The target is a VOC domain-containing protein from Gammaproteobacteria.

Target sequence: MIINHISIGTKDVVAAVAFYDAVFETLSIKRSHYIDGIAAAYGDSFEFWIGCPCENSPTNGNGSHVAFNASNTEAVDNFYKVAIENGATCSGKPNLRPEYGEGYYAAYVLDLDGNKIEAVFNQF

Starting nanobody, numbered sequentially along its chain: QVQLVESGGGLVQAGGSLRLSCAASGFSISIHVMYWYRQAPGKEREWVAAIWASGSYTEYADSVKGRFTISRDNAKNTVYLQMNSLKPEDTAVYYCYVYARESYWGQGTQVTVSA

Structure prediction before any mutation:
Amino acid sequence: MIINHISIGTKDVVAAVAFYDAVFETLSIKRSHYIDGIAAAYGDSFEFWIGCPCENSPTNGNGSHVAFNASNTEAVDNFYKVAIENGATCSGKPNLRPEYGEGYYAAYVLDLDGNKIEAVFNQF
Amino acid sequence: QVQLVESGGGLVQAGGSLRLSCAASGFSISIHVMYWYRQAPGKEREWVAAIWASGSYTEYADSVKGRFTISRDNAKNTVYLQMNSLKPEDTAVYYCYVYARESYWGQGTQVTVSA
Repeated sequence: MIINHISIGTKDVVAAVAFYDAVFETLSIKRSHYIDGIAAAYGDSFEFWIGCPCENSPTNGNGSHVAFNASNTEAVDNFYKVAIENGATCSGKPNLRPEYGEGYYAAYVLDLDGNKIEAVFNQF
Repeated sequence: QVQLVESGGGLVQAGGSLRLSCAASGFSISIHVMYWYRQAPGKEREWVAAIWASGSYTEYADSVKGRFTISRDNAKNTVYLQMNSLKPEDTAVYYCYVYARESYWGQGTQVTVSA
């Protein structure tokens, strides 16, 4: 595994934490650290961070996204449903993605700050 | 109109207990993570506790673990904070919070813990 952690930006940490708390429940990902008003971390090894950039408004980096592992297709479906219910923007409904390989099942949304995120179930 | 109304605050001696309530209206809490925050005089607002929609997960700030218990009653559209073994440093205004397409805060309830 080559990625130690990922950090993405938000202009409103309290709202972003509420969004990710709800969305990550669908993937069985727990919040592992919280710094009031500054940042939160998710995953047993603090793999994913959402936080406020110090001096500038966050940007989402066109062409970037983060994909999270899902245990099955139902988790992908629930990820998408909960994200949309909590104010995310659709960037790809849950579906098979055969261009990425047999059994690649994924959904894509933009979070409250426009960061693109994906849940994927990929048996192979 | 979405509203959160906290109640149950008051003056209590150290070692005592209080139970806060947060009554929600204008939406159903049943699908939302619900939160308690607090703000002591001259300090930044800090997170206290969270309870997920099913009630199967709860999390607490380290400063209150083992002393505070968050719970929910979706049928009454209400969240509770049971505060035991209160300390003077728990003195703060306590706020209920939810994100439901946008942020909603209650007006807060004052908790004062005397030595």

All structures and outcomes here are computed predictions, and none has been verified by measurement.

## Candidate 1

Problem: Would you expect the binder substitutions Y57R and Y99H to destabilise the starting complex?

Solution: No, the complex is likely stabilised, and both are carried forward. In CDR3, Y99 lies against target A15, A18 and L112, whereas H99 keeps L112 and hydrogen bonds to the target's N86 backbone. Binder I31 also gains contact with target E85, while position 57 in CDR2 meets target K30 either way. The new hydrogen bond plausibly helps, though neither substitution is tested alone.

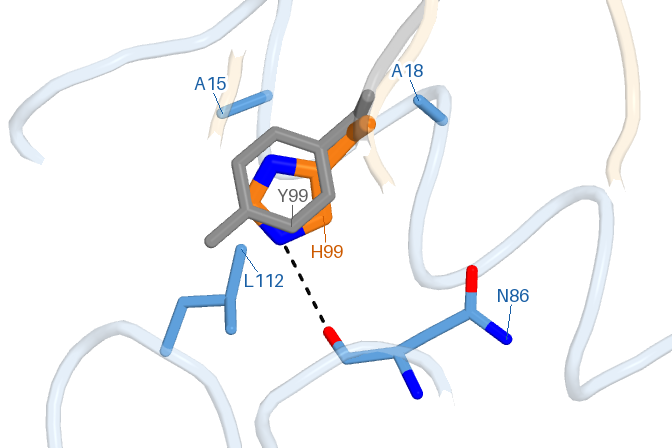
Y99H beside target A15, A18, N86 and L112, with the old side chain gray, the new one orange and target residues blue. The close-ups each come from a single predicted structure, whose polar contacts are dashed; some don't hold up in repeat predictions, and the text doesn't count them.

## Candidate 2

Problem: Do Y97N and S103K weaken binding relative to the best design so far?

Solution: Yes, predicted binding is far weaker, and both are dropped. Beforehand, binder Y97 rests on target V14 and S103 grazes target A15. The candidate cannot be placed reliably, so its contacts are unknown, but a small, polar asparagine may cover valine poorly.

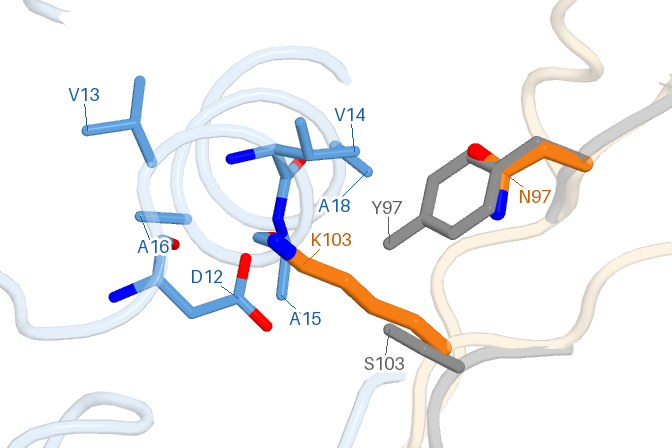
Y97N and S103K, overlaid on the earlier pose near target D12, V14 and A15.

## Candidate 3

Problem: Is there any binding penalty from I31T and H99Y?

Solution: Yes, a penalty is predicted, so neither is kept. In CDR1, the shorter threonine loses isoleucine's contact with target E85. Binder Y99 again covers target A15, A18 and L112 but gives up the bond to the N86 backbone. Both gains of candidate 1 are undone, and either loss could matter.

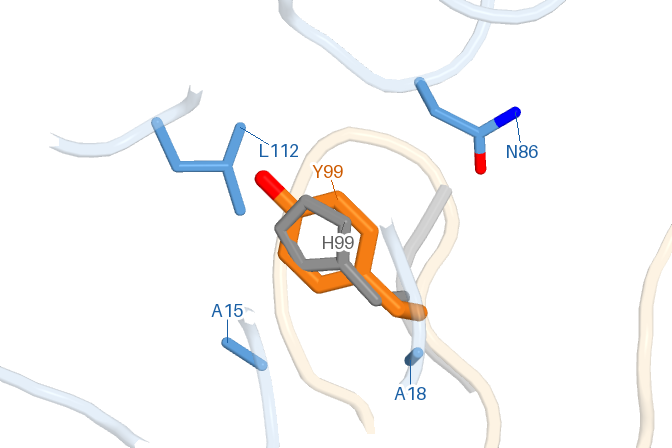
H99Y among target A15, A18, N86 and L112.

## Candidate 4

Problem: Can you tell whether Y35W and H99I affect binding?

Solution: They seem to: modelled binding weakens sharply, with no dependable pose, and both are discarded. Y35 in CDR1 ordinarily sits against target A18 and hydrogen bonds to D21. Tryptophan is bulkier and lacks the hydroxyl, while isoleucine's side chain cannot replace histidine's bond to target N86. Two polar anchors may be lost together.

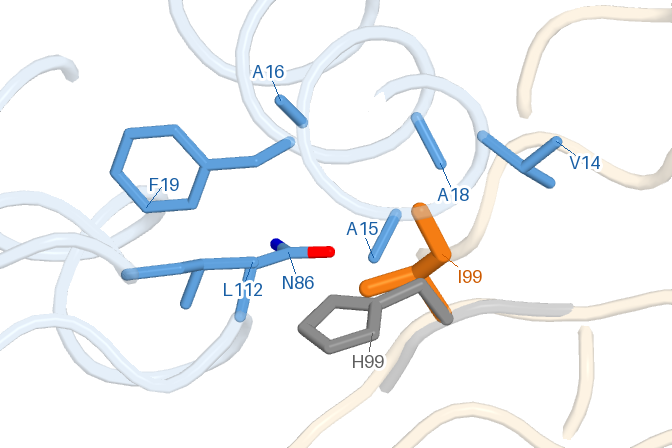
H99I, superimposed on the earlier pose near target A15, A18, N86 and L112.

## Candidate 5

Problem: Will A100G and S103E let the binder engage the target more strongly?

Solution: No, it is expected to engage much less strongly, and candidate 1 stands. Binder position 100 skims target E85, N86 and G87 either way, but E103 brings a negative charge close to target D12. Repulsion, or a CDR3 loosened by glycine, may outweigh gains elsewhere, which include hydrogen bonds to target E25 and R31.

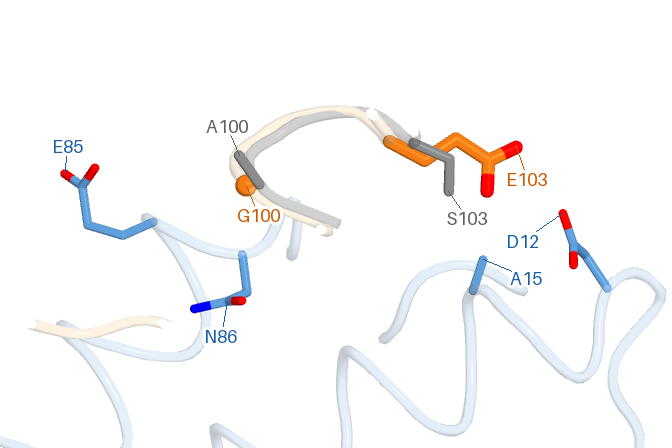
A100G and S103E with target D12, A15, E85 and N86.

## Candidate 6

Problem: Would you expect W52F and Y97I to destabilise the complex?

Solution: Yes, it is likely much less stable, and neither is retained. W52 in CDR2 presses against target D21 and E25 and hydrogen bonds to the D21 backbone. Phenylalanine has no ring NH to donate that bond, and isoleucine may not reach target V14 as tyrosine does. These are inferences, since the new arrangement is uncertain.

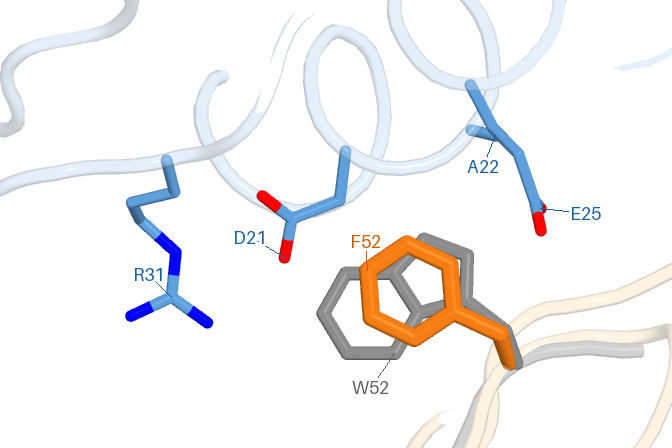
W52F, overlaid on the earlier pose beside target D21, A22, E25 and R31.

## Candidate 7

Problem: Do Y35L and R101V weaken binding?

Solution: Yes, greatly in the prediction, which finds no clear placement, and both are dropped. Leucine could offer target A18 a nonpolar surface but cannot hydrogen bond to D21. Binder R101 only brushes target residues I84 to G87, although so light a contact does not prove it dispensable.

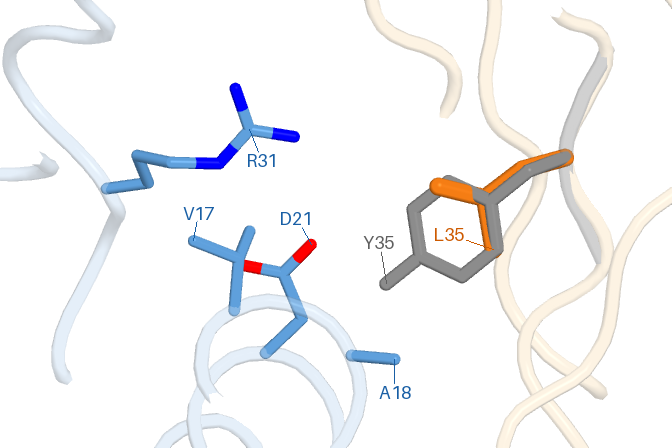
Y35L, set onto the earlier pose near target V17, A18, D21 and R31.

## Candidate 8

Problem: Is there any binding penalty from Y97G and A100Y?

Solution: Yes, a large predicted penalty, so neither is kept. Glycine removes the ring covering target V14, while tyrosine adds bulk where alanine lightly meets target E85 to G87. No trustworthy pose emerges, but the parallel with candidate 2 suggests that binder Y97 matters.

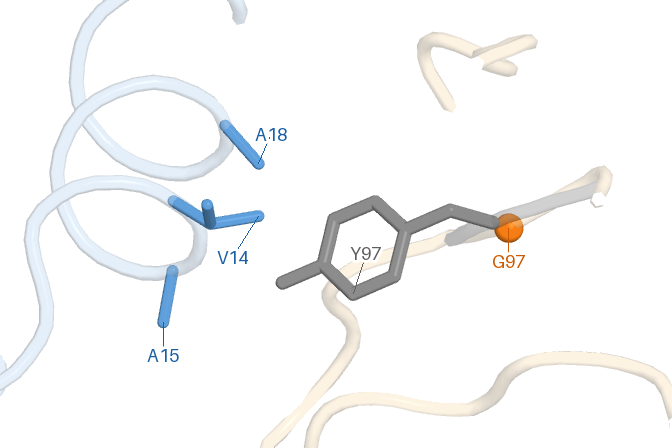
Y97G, superimposed on the earlier pose beside target V14, A15 and A18.

## Candidate 9

Problem: Can you tell whether Y35R and H99K affect binding?

Solution: They seem to: computed binding falls steeply, and both are discarded. The new contacts are unresolved. Binder Y35 and H99 each pair a hydrogen bond with a ring against a nonpolar target residue, A18 and L112 respectively. Flexible, charged side chains probably reproduce that combination poorly, even with the acidic target D21 nearby.

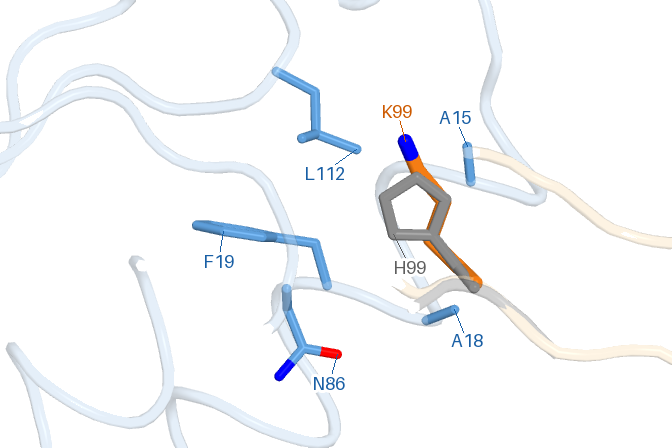
H99K, overlaid on the earlier pose among target A15, A18, N86 and L112.

## Candidate 10

Problem: Will A100Y and R101H let the binder engage the target more strongly?

Solution: No, less strongly according to the model, so candidate 1 remains the best design so far. Glancing contacts become closer ones: binder Y100 makes backbone-to-backbone hydrogen bonds with target N86 and G87, and H101 leans on target E85. These contacts do not explain the decline.

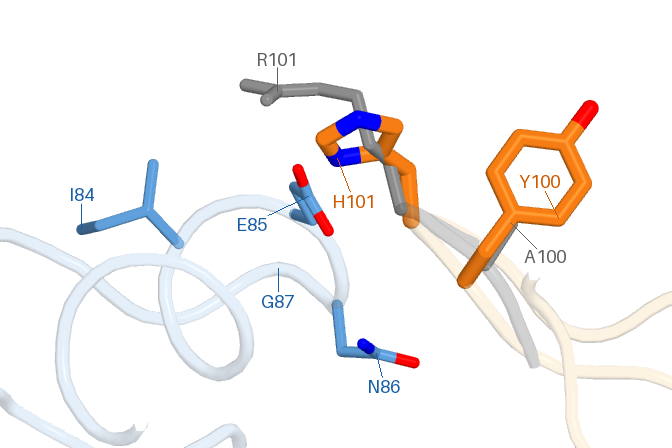
A100Y and R101H with target I84, E85, N86 and G87.

## Candidate 11

Problem: Would you expect W52Y and Y97W to destabilise the complex?

Solution: Yes, it is likely destabilised severely, leaving no reliable pose, and neither is retained. Both positions stay aromatic, but tyrosine places its donor differently from the tryptophan that bonds to the target's D21 backbone, and a larger ring may fit target V14 badly. Shape appears to matter at one or both sites.

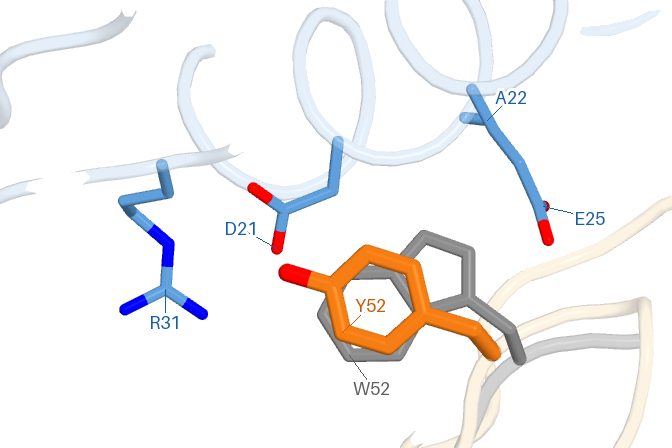
W52Y beside target D21, A22, E25 and R31.

## Candidate 12

Problem: Do R57H and S103D weaken binding?

Solution: Yes, predicted binding is much weaker, and both are dropped. Histidine loses arginine's contact with target K30, and binder D103 sits near the similarly charged target D12. Framework residues Y37 and W105 also come away from target V14. As in candidate 5, an acid at binder position 103 accompanies a large loss, making repulsion a reasonable suspect.

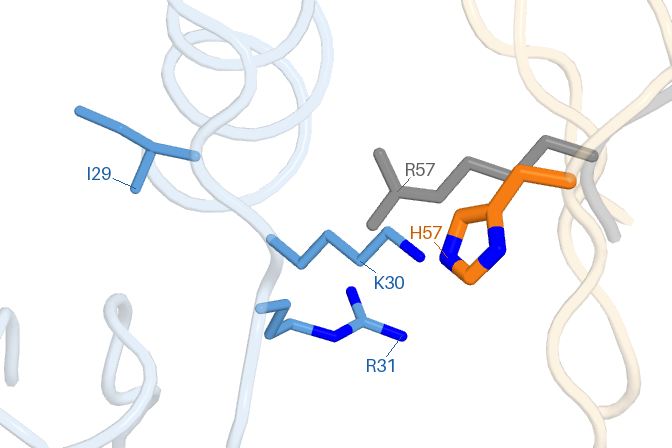
R57H with target I29, K30 and R31.

## Candidate 13

Problem: Is there any binding penalty from E59D and R101Y?

Solution: Yes, a heavy one is predicted, and the pair is set aside. Beforehand, binder E59 has no consistent partner and R101 only skirts target I84 to G87. The candidate has no well-defined pose, so the contacts leave this result unexplained.

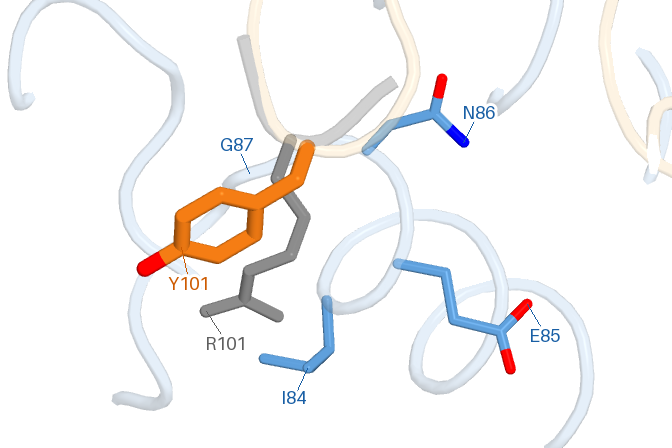
R101Y beside target I84, E85, N86 and G87.

## Candidate 14

Problem: Can you tell whether Y35K and R101N affect binding?

Solution: They seem to: modelled binding weakens greatly, and neither is kept. Lysine could in principle pair with target D21, but no convincing arrangement appears. Losing tyrosine's ring against target A18 may be costly, as may replacing binder R101 near the acidic target E85.

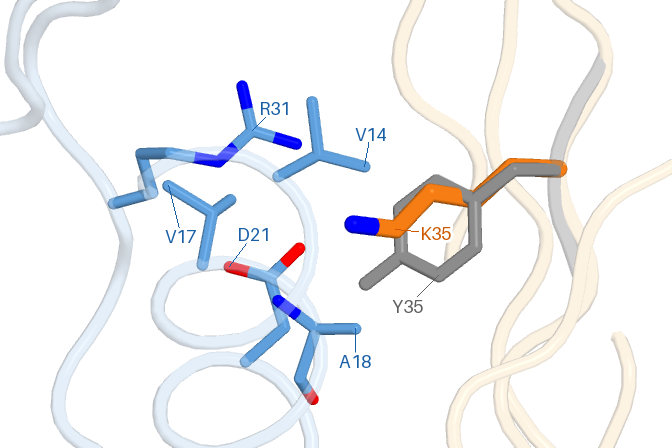
Y35K, set onto the earlier pose near target V17, A18, D21 and R31.

## Candidate 15

Problem: Will R57I and E59D let the binder engage the target more strongly?

Solution: Yes, stronger engagement is predicted, and both are carried forward. Binder I57 gives up target K30 and only grazes E25, but D59 forms a salt bridge with target R31 that the longer glutamate does not. Binder W52 now meets R31 too, and H32 and A53 gain hydrogen bonds to target N86 and E25 respectively. Framework Y37 loses target V14, while binder E46 is no longer close to the like charge of target D36.

The salt bridge plausibly helps, although the substitutions share the credit. E59D also appears in candidate 13, so either R101Y causes that loss or D59 depends on the residue at position 57.

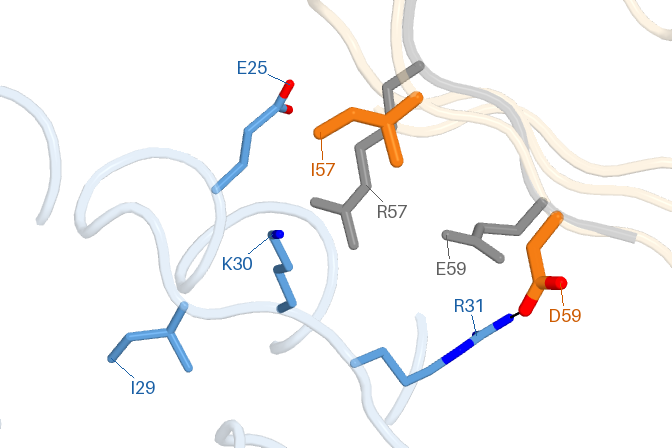
R57I and E59D with target E25, I29, K30 and R31.

## Candidate 16

Problem: Would you expect W52S and R101D to destabilise the complex of candidate 15?

Solution: Yes, it is likely far less stable, and both are discarded. Serine is probably too small to replace a tryptophan spanning target D21, E25 and R31, and aspartate could be repelled by target E85. The pose is too uncertain to confirm either idea.

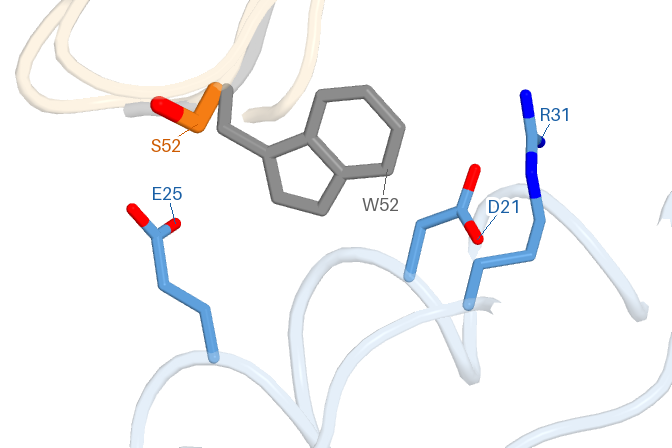
W52S, overlaid on the earlier pose beside target D21, E25 and R31.

## What the predictions favor

The best design overall is candidate 15, which carries Y57I, E59D and Y99H relative to the start. It is predicted to bind far better than the starting nanobody, with a confidently modelled interface.

Final sequence: QVQLVESGGGLVQAGGSLRLSCAASGFSISIHVMYWYRQAPGKEREWVAAIWASGSITDYADSVKGRFTISRDNAKNTVYLQMNSLKPEDTAVYYCYVHARESYWGQGTQVTVSA

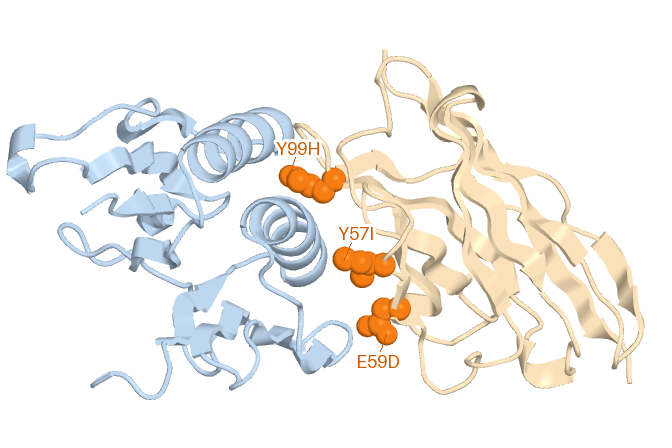
The whole final complex, with the target pale blue, the binder pale orange and the side chains that differ from the start as orange spheres.

The predictions favor aromatic binder residues against the target's helical surface: Y97 and W105 on V14, Y35 on A18 with a hydrogen bond to D21, and W52 across D21, E25 and R31. Binder V33 adds nonpolar contact at target D21 and A22, and W47 meets target Y34 and D36.

Around this core, they favor well-placed polar groups. Binder H99 and H32 hydrogen bond to target N86, A53 and S54 bond to target E25, and a short acid at position 59 pairs with target R31. Binder I31 supplies contact with target E85, while position 57 need not touch target K30.

The predictions argue against replacing binder Y35, W52 or Y97, even with other aromatics, and against an acid at position 103 near target D12. They also favor keeping binder R101, since every candidate that replaces it fares worse despite its faint contacts. Because all substitutions come in pairs, these preferences are inferred from recurring patterns.